# A minibinder against a PqqD family protein

The binder covered a stretch of β-strands on a PqqD family protein from Gammaproteobacteria, along with nearby loops and aromatic residues from a helix.

Target: MTYINQKRKEVRTIQIEQELMLHDPAVHKVYVLNPTAVCVWDLCDGKHTIEQMVAAVSTQFDNTAQADISEDVQQTLDWFSEYGLLEKKGS

Starting binder, a 91-residue minibinder: QEPIEIEVIGGSGPNVFAFKPDDDDDDEDYLFFLQTASGKIYLGRFRNGTITAEKVSKEEAEEEIASRPRIPLNSPEAEEAFLRFLYALSQ

Predicted complex (target, then binder):
Amino acid sequence: MTYINQKRKEVRTIQIEQELMLHDPAVHKVYVLNPTAVCVWDLCDGKHTIEQMVAAVSTQFDNTAQADISEDVQQTLDWFSEYGLLEKKGS
Amino acid sequence: QEPIEIEVIGGSGPNVFAFKPDDDDDDEDYLFFLQTASGKIYLGRFRNGTITAEKVSKEEAEEEIASRPRIPLNSPEAEEAFLRFLYALSQ
């Protein structure tokens, strides 16, 4: 997997209360993000490492083990990549 | 015809439905219902090319939709109205 963790410009955000949804008009899909995914998505600017994302999520979820947070962040990035929500880069 | 897909990343998605217009209101094209993962409920009315949306109690929503058949969001017009509902809520 060779994606830089940078959100695609075409993806639009829809915020309803604390619910964040992503609208990808290219595929007619709306994605609902859980709180971890919201935090990770905000950091997908191509300038944050996974460790920095884990640190940010850890600040928001202070009673969760660090290893579990790292796993959640990695899983979230894998979902973003699988759904085509991130910019593609060569390997 | 397939409705808009709502995908959930890492949690439960919202419950979203569209309903037939009120027989007594010739200008109403759609009634939308959205319940967030936290349980908040919103109704939207698409009338004469205009969307209005409001937060309602569960009881109010159930009374409004009880006599209305669901309809699929399977046309460009219905999809646009639904997205305008979401964007109206995003304020």

All structures and effects on binding came from a structure prediction model and are informed guesses, not measurements. Every mutation was in the binder, and each design was compared with the template, the best design up to that point.

## The strand pairing and the second helix

The first design was K40R+L86Y. K40 had rested against target E17, and L86, in the binder's second helix, against target I14 and M21. Per the model, binding moved downward, and the template stayed. The complex could not be placed reliably. Tyrosine may have been too large for the leucine's hydrophobic site, but neither mutation was tested alone.

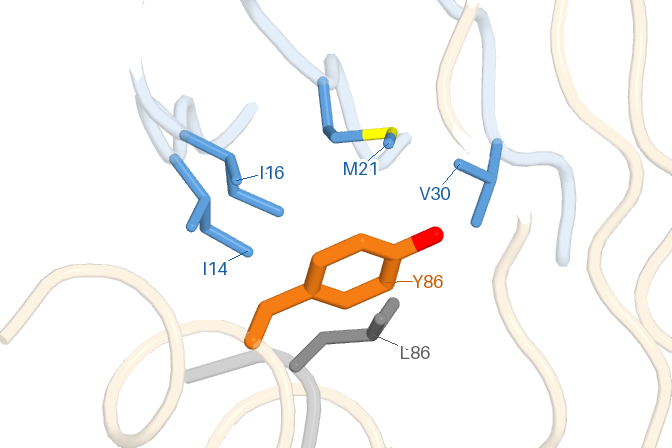
L86Y near target I14, I16, M21 and V30, with the old side chain gray, the new one orange and target residues blue. Here and below, any dashes link polar atoms that lie close in one sampled model; only those that persist from model to model count as bonds in the text.

Next came E7I+E77A. E7, in the first strand, had lain against target Y31 and made backbone hydrogen bonds with target V30 and V32; E77 had no steady contact. According to the model, the pair increased binding, and it became the template. I7 kept the strand pairing and touched target K29, Y31 and Y83, while binder K55 gained a salt bridge with target E17. Isoleucine favors strands and plausibly suited these aromatic neighbors, though E77A may have contributed.

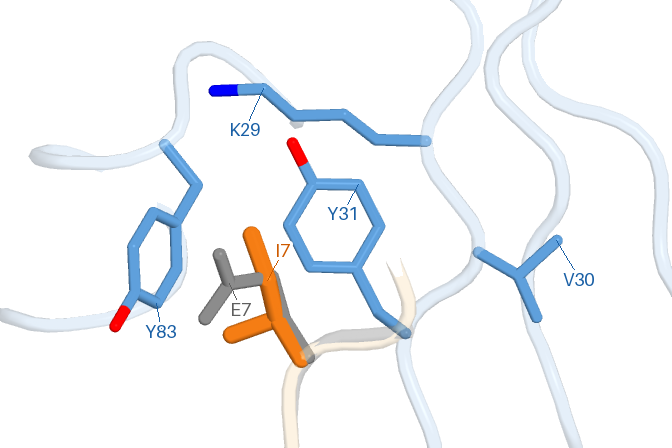
E7I beside target K29, V30, Y31 and Y83.

E2P changed a loop residue that had only grazed target H28. The mutant showed enhanced predicted binding and was carried forward. P2 also only grazed that histidine; elsewhere, binder Y87 reached target R12 and binder E5 lost its salt bridge with target K29. The contacts did not explain the gain, although proline may have stiffened the N-terminus.

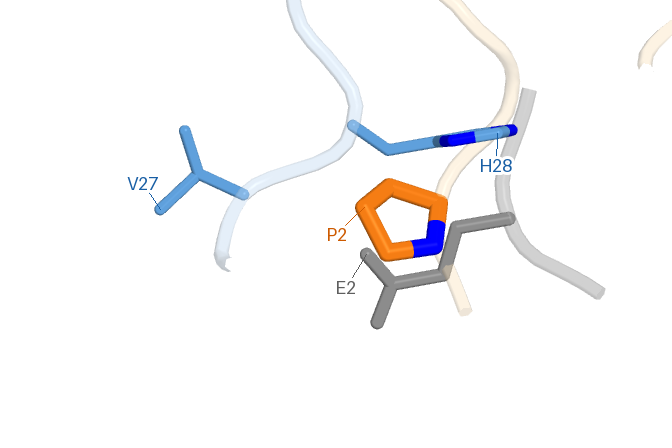
E2P near target V27 and H28.

S90G removed a helix side chain that had touched target I14 and hydrogen-bonded to the backbone of target Q15. When it was modeled, the complex was destabilized, so the serine stayed. G90 hardly reached either residue, and binder T36 and S38 lost hydrogen bonds with target E19. The missing hydroxyl and glycine's flexibility probably loosened this end of the helix.

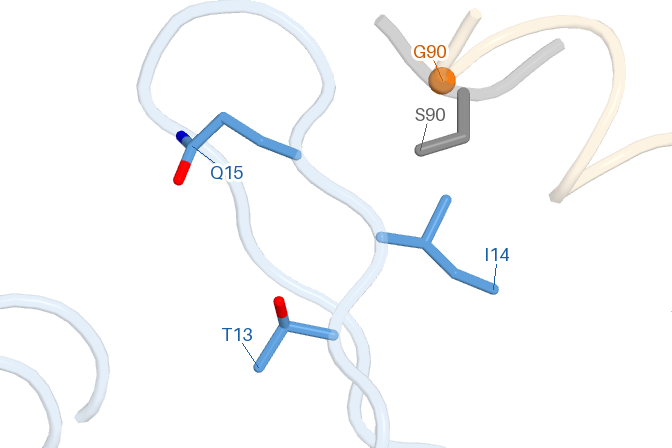
S90G beside target T13, I14 and Q15.

In P14A+Y42F+L83I+Y87E, P14 had touched target V32, and Y42 had lain on target I16 while hydrogen-bonding to target E17. L83 had met target H23, and Y87 had covered target R12, I14 and H23, hydrogen-bonding to the last. The predicted outcome was a gain of affinity, and all four entered the template. F42 kept target I16 and I83 kept target H23, while A14 and E87 made only marginal contact. Binder P2, I6 and E79 gained contacts with target H28, V32 and H23, respectively. The fit may have shifted favorably, but no single mutation could be credited.

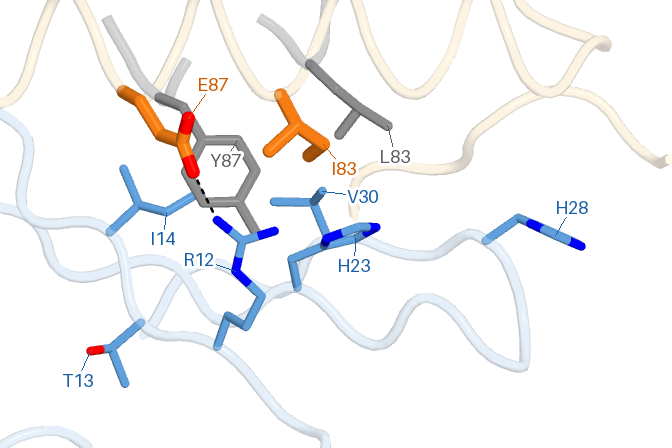
Y87E and L83I near target R12, I14, H23, H28 and V30.

## Around the target's histidines and acidic residues

F42L+E79P replaced the ring lying on target I16 and a glutamate hydrogen-bonded to target H23 and H28. Modeled binding fell sharply, and the design was dropped. No reliable pose emerged. Proline could not make those side-chain bonds and may have distorted the second helix, on top of any cost from F42L.

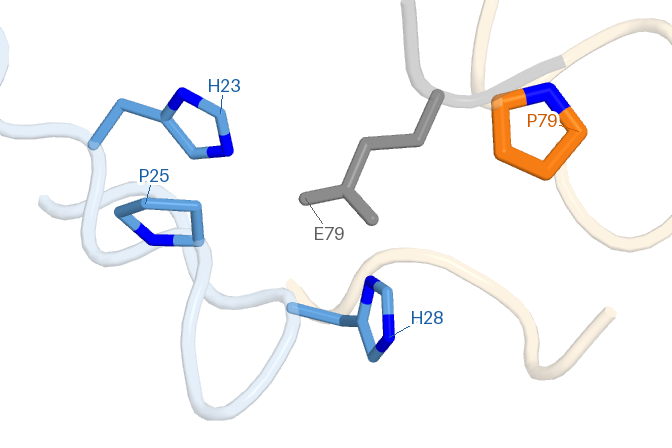
E79P near target H23, P25 and H28.

In E5A+K40Q, E5 had paired through its backbone with target H28 and V30, and K40 had touched target E17. The model indicated that the pair decreased binding, so neither was kept. A5 preserved the pairing and Q40 hydrogen-bonded to target E17, but binder T36 and S38 lost hydrogen bonds to target E19. Removing a positive charge beside these target glutamates may have mattered.

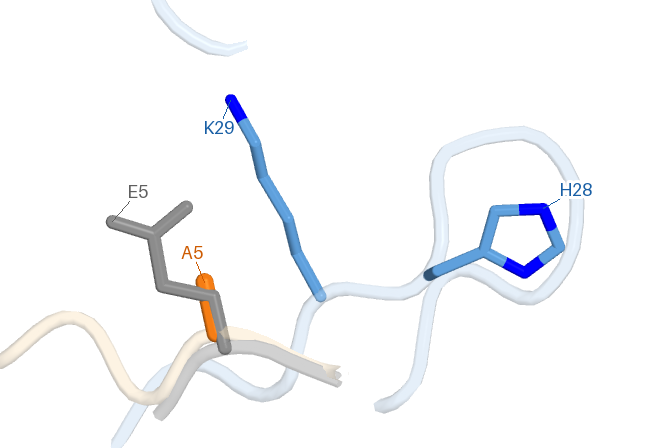
E5A beside target H28 and K29.

K55P+E79Y altered the lysine salt-bridged to target E17 and the glutamate bonded to both target histidines. Predicted binding was diminished, and the template stood. P55 had no steady contact. Y79 touched both histidines but hydrogen-bonded only to target H23, and binder Q1, P2 and E5 lost their contacts with target H28. The lost salt bridge, a strand strained by proline or the bulky ring could each have been responsible.

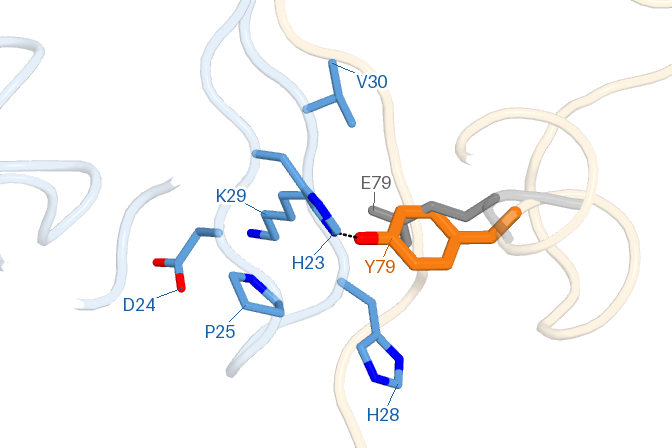
E79Y among target H23, P25, H28, K29 and V30, with the old binder laid onto the new pose.

E5S+E87Y changed the strand residue paired with target H28 and V30, and a glutamate that just brushed target I14. The modeled complex was destabilized, and both were discarded. Y87 regained contact with target I14 and its hydrogen bond to target H23, but S5 no longer paired with target H28, and binder I6 and I7 lost side-chain contacts. A looser first strand may have outweighed the restored tyrosine contacts.

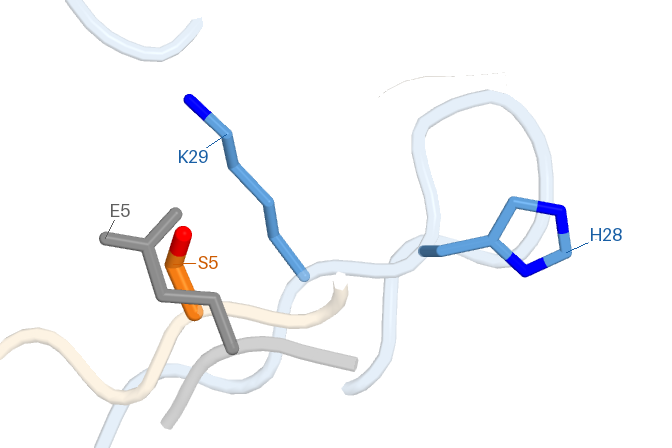
E5S beside target H28 and K29.

For Q1F+K40E, Q1 had rested on target H28 and K40 on target E17. The prediction was a loss of affinity, leaving the template unchanged. Both new residues kept those partners, but binder T36 and S38 lost hydrogen bonds to target E19. Charge repulsion from E40 was a plausible cause, though it could not be separated from Q1F.

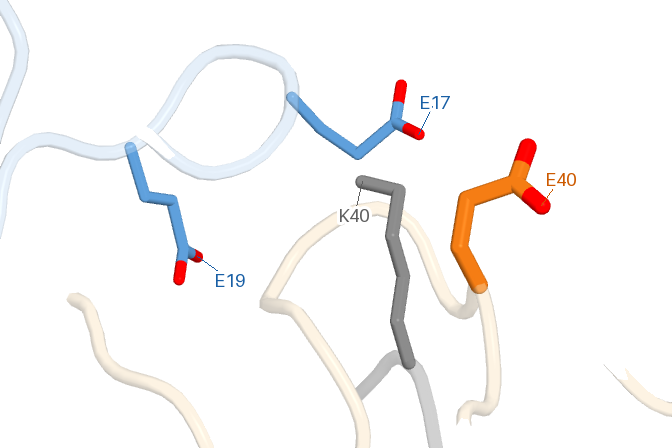
K40E near target E17 and E19.

## The first strand and the neighboring sheet

In E5L+I6L, E5 had paired with target H28 and V30, and I6 had lain across target V30 and V32. Per the model, binding went down, and neither leucine was retained. L6 still touched both valines, but L5 lost the backbone bond to target H28. Either leucine may have fitted the strand pairing less well.

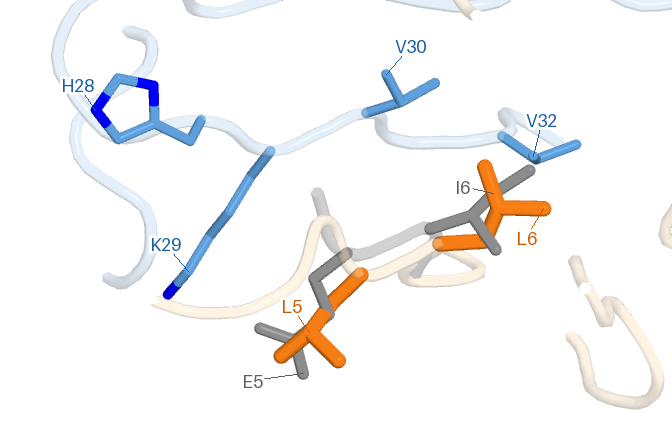
E5L and I6L along target H28, K29, V30 and V32.

F42K alone replaced the ring on target I16. According to the model it decreased binding, so phenylalanine stayed. K42 formed a salt bridge with target E17 but left target I16, and binder T36 came away from target E19. An exposed ion pair apparently could not repay the lost hydrophobic contact.

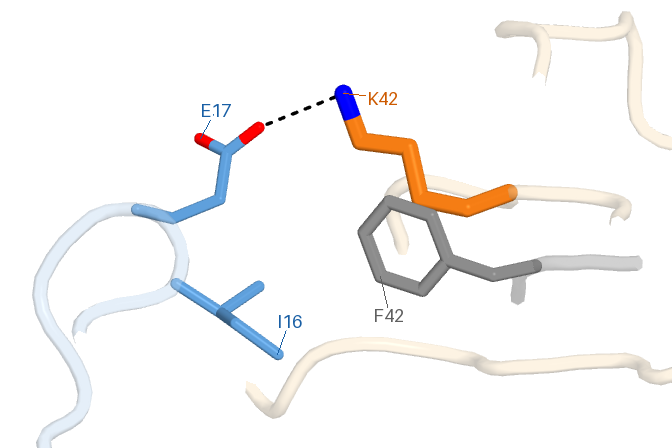
F42K beside target I16 and E17.

T36S+F42L trimmed two sheet residues: T36 had both touched and hydrogen-bonded to target E19, and F42 had covered target I16. This mutant had diminished predicted binding and was set aside. S36 and L42 scarcely reached those partners, and binder S38 lost a hydrogen bond to target E19. Both replacements were probably too small to hold the contacts.

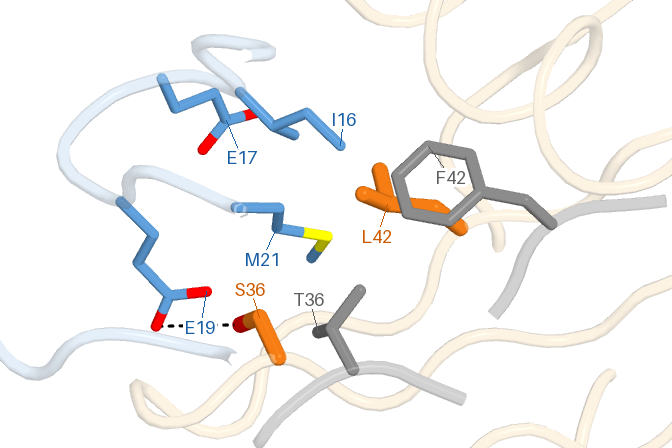
T36S and F42L near target I16, E17, E19 and M21.

In I4L+G39R, I4 had only skimmed target H28 and V30, and G39 had no steady contact. When the pair was modeled, the complex was stabilized, making this the new template. L4 settled against both target residues, while R39 made no steady contact. Leucine's shape may have fitted better, although arginine could have helped through the fold or by adding positive charge.

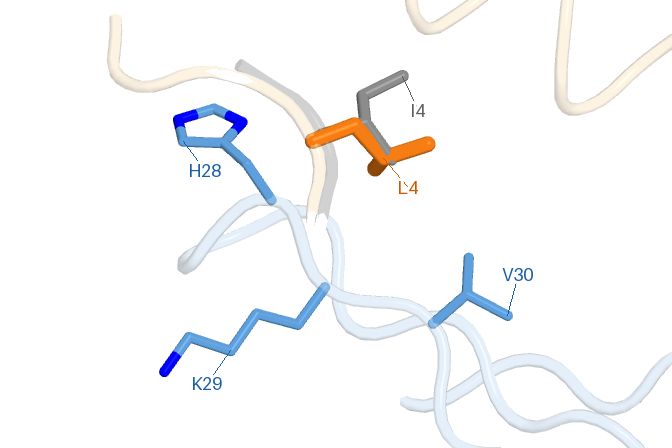
I4L beside target H28, K29 and V30.

V8I+A14G+L34E+F42H came next. V8 had touched target V32 and A14 had grazed it; L34 had rested on target M21 and F42 on target I16. The predicted result was a loss of affinity, and none was kept. I8 held its contact and G14 remained marginal, but E34 left target M21 and H42 had no steady partner. Polar groups facing this hydrophobic patch were the likeliest problem, in keeping with F42K.

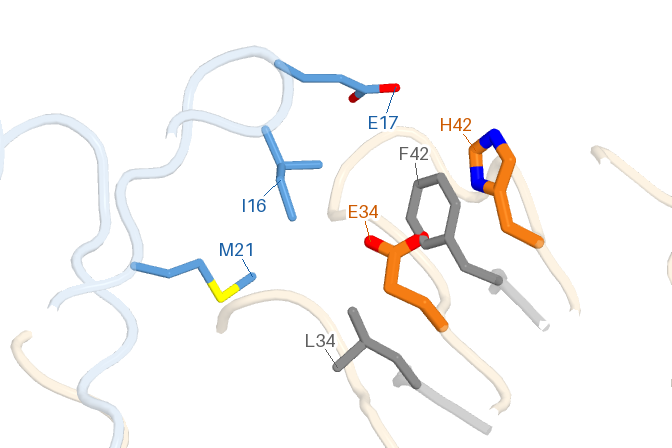
L34E and F42H near target I16, E17 and M21.

L4Y+I6W put large rings where L4 had touched target H28 and V30, and I6 target V30 and V32. Modeled binding moved steeply downward, and the template remained. Neither ring made steady contact, and binder E5 lost its backbone bond to target H28. One or both were probably too bulky for this face of the paired strands.

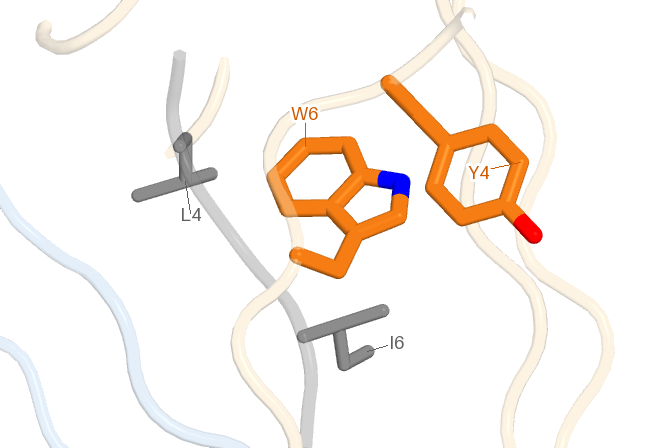
L4Y and I6W, with the old binder laid onto the new pose and no target residue close enough to be drawn.

## Loops and the interface rim

In A37H+I83Q, the backbone of A37 had hydrogen-bonded to target E19, and I83 had touched target I14 and H23. The model predicted decreased binding, so both were left out. H37 kept the backbone bond and reached target N34. Q83 hydrogen-bonded to target H23 but gave up the hydrophobic contacts, and binder L86 lost target I16. The polar glutamine may have loosened the helix's fit.

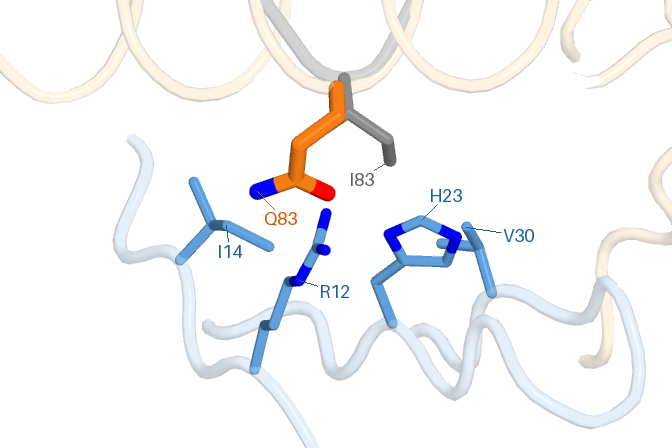
I83Q near target R12, I14, H23 and V30.

S38K changed a loop residue that had bonded to target E19 through both backbone and side chain. Predicted binding was diminished, and serine was retained. K38 kept the backbone bond and lay against the glutamate without forming a salt bridge, while binder K40 lost target E17. A short, well-placed hydroxyl seemed to serve better here than a long, flexible cation.

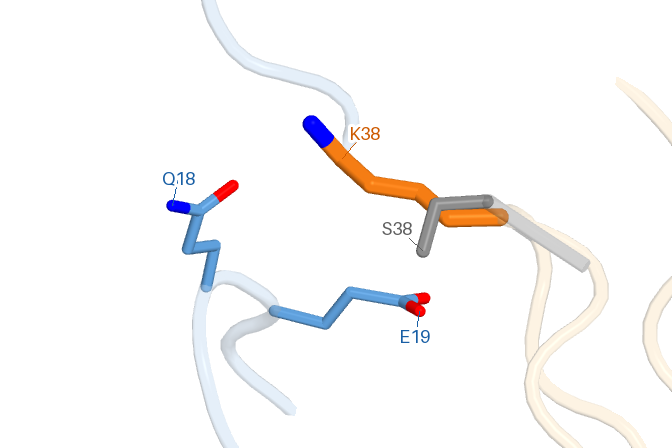
S38K beside target Q18 and E19.

F17W+P69K changed a strand residue and a loop residue, neither in steady contact with the target. The modeled complex was stabilized, and the pair was adopted. The new side chains made no steady contact either, and binder L4 lost target H28. The contacts did not explain the gain, which may have arisen within the binder's fold.

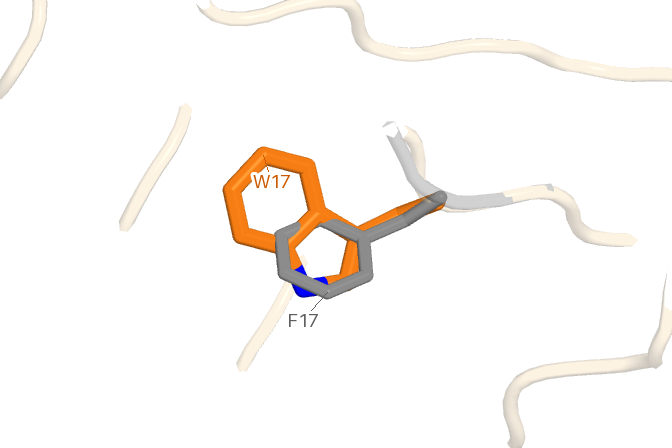
F17W, with no target residue close enough to be drawn.

## What the target wants from a binder

The best design overall carried E2P+I4L+E7I+P14A+F17W+G39R+Y42F+P69K+E77A+L83I+Y87E. It was predicted to bind far better than the start, with a confidently modeled interface.

Final binder: QPPLEIIVIGGSGANVWAFKPDDDDDDEDYLFFLQTASRKIFLGRFRNGTITAEKVSKEEAEEEIASRKRIPLNSPAAEEAFIRFLEALSQ

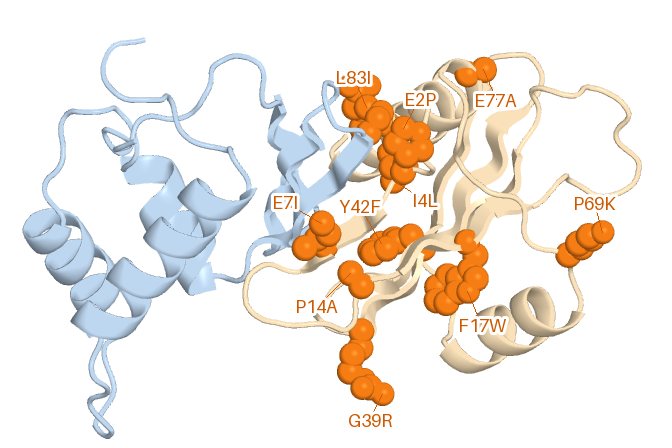
The final complex, with the target pale blue, the binder pale orange and side chains that differ from the start shown as orange spheres.

The predictions favored a binder strand paired through its backbone with target H28, V30 and V32. Aliphatic side chains lined this segment: L4, I6 and V8 on the target valines, I7 on target Y31, and I9, never varied, against target Y31, W79, F80 and Y83. Binder E5 ended up salt-bridged to target K29, and every design replacing it fared worse, though always alongside another mutation.

On the target's hydrophobic patch of I14, I16 and M21, the predictions favored nonpolar partners, supplied by binder F42, L86 and L89, with I83 nearby on target H23. Polar contacts were best kept specific: binder T36 and S38 hydroxyls for target E19, K40 for target E17, E79 for target H23 and H28, and a serine at position 90.

The clearest things to avoid, each modeled alone, were lysine at binder position 38 or 42 and glycine at 90. Combined mutations also argued against large rings at 4, 6 or 86, proline at 79, and polar residues at 34 or 83. A new hydrogen bond or salt bridge did not appear to compensate for lost hydrophobic contact.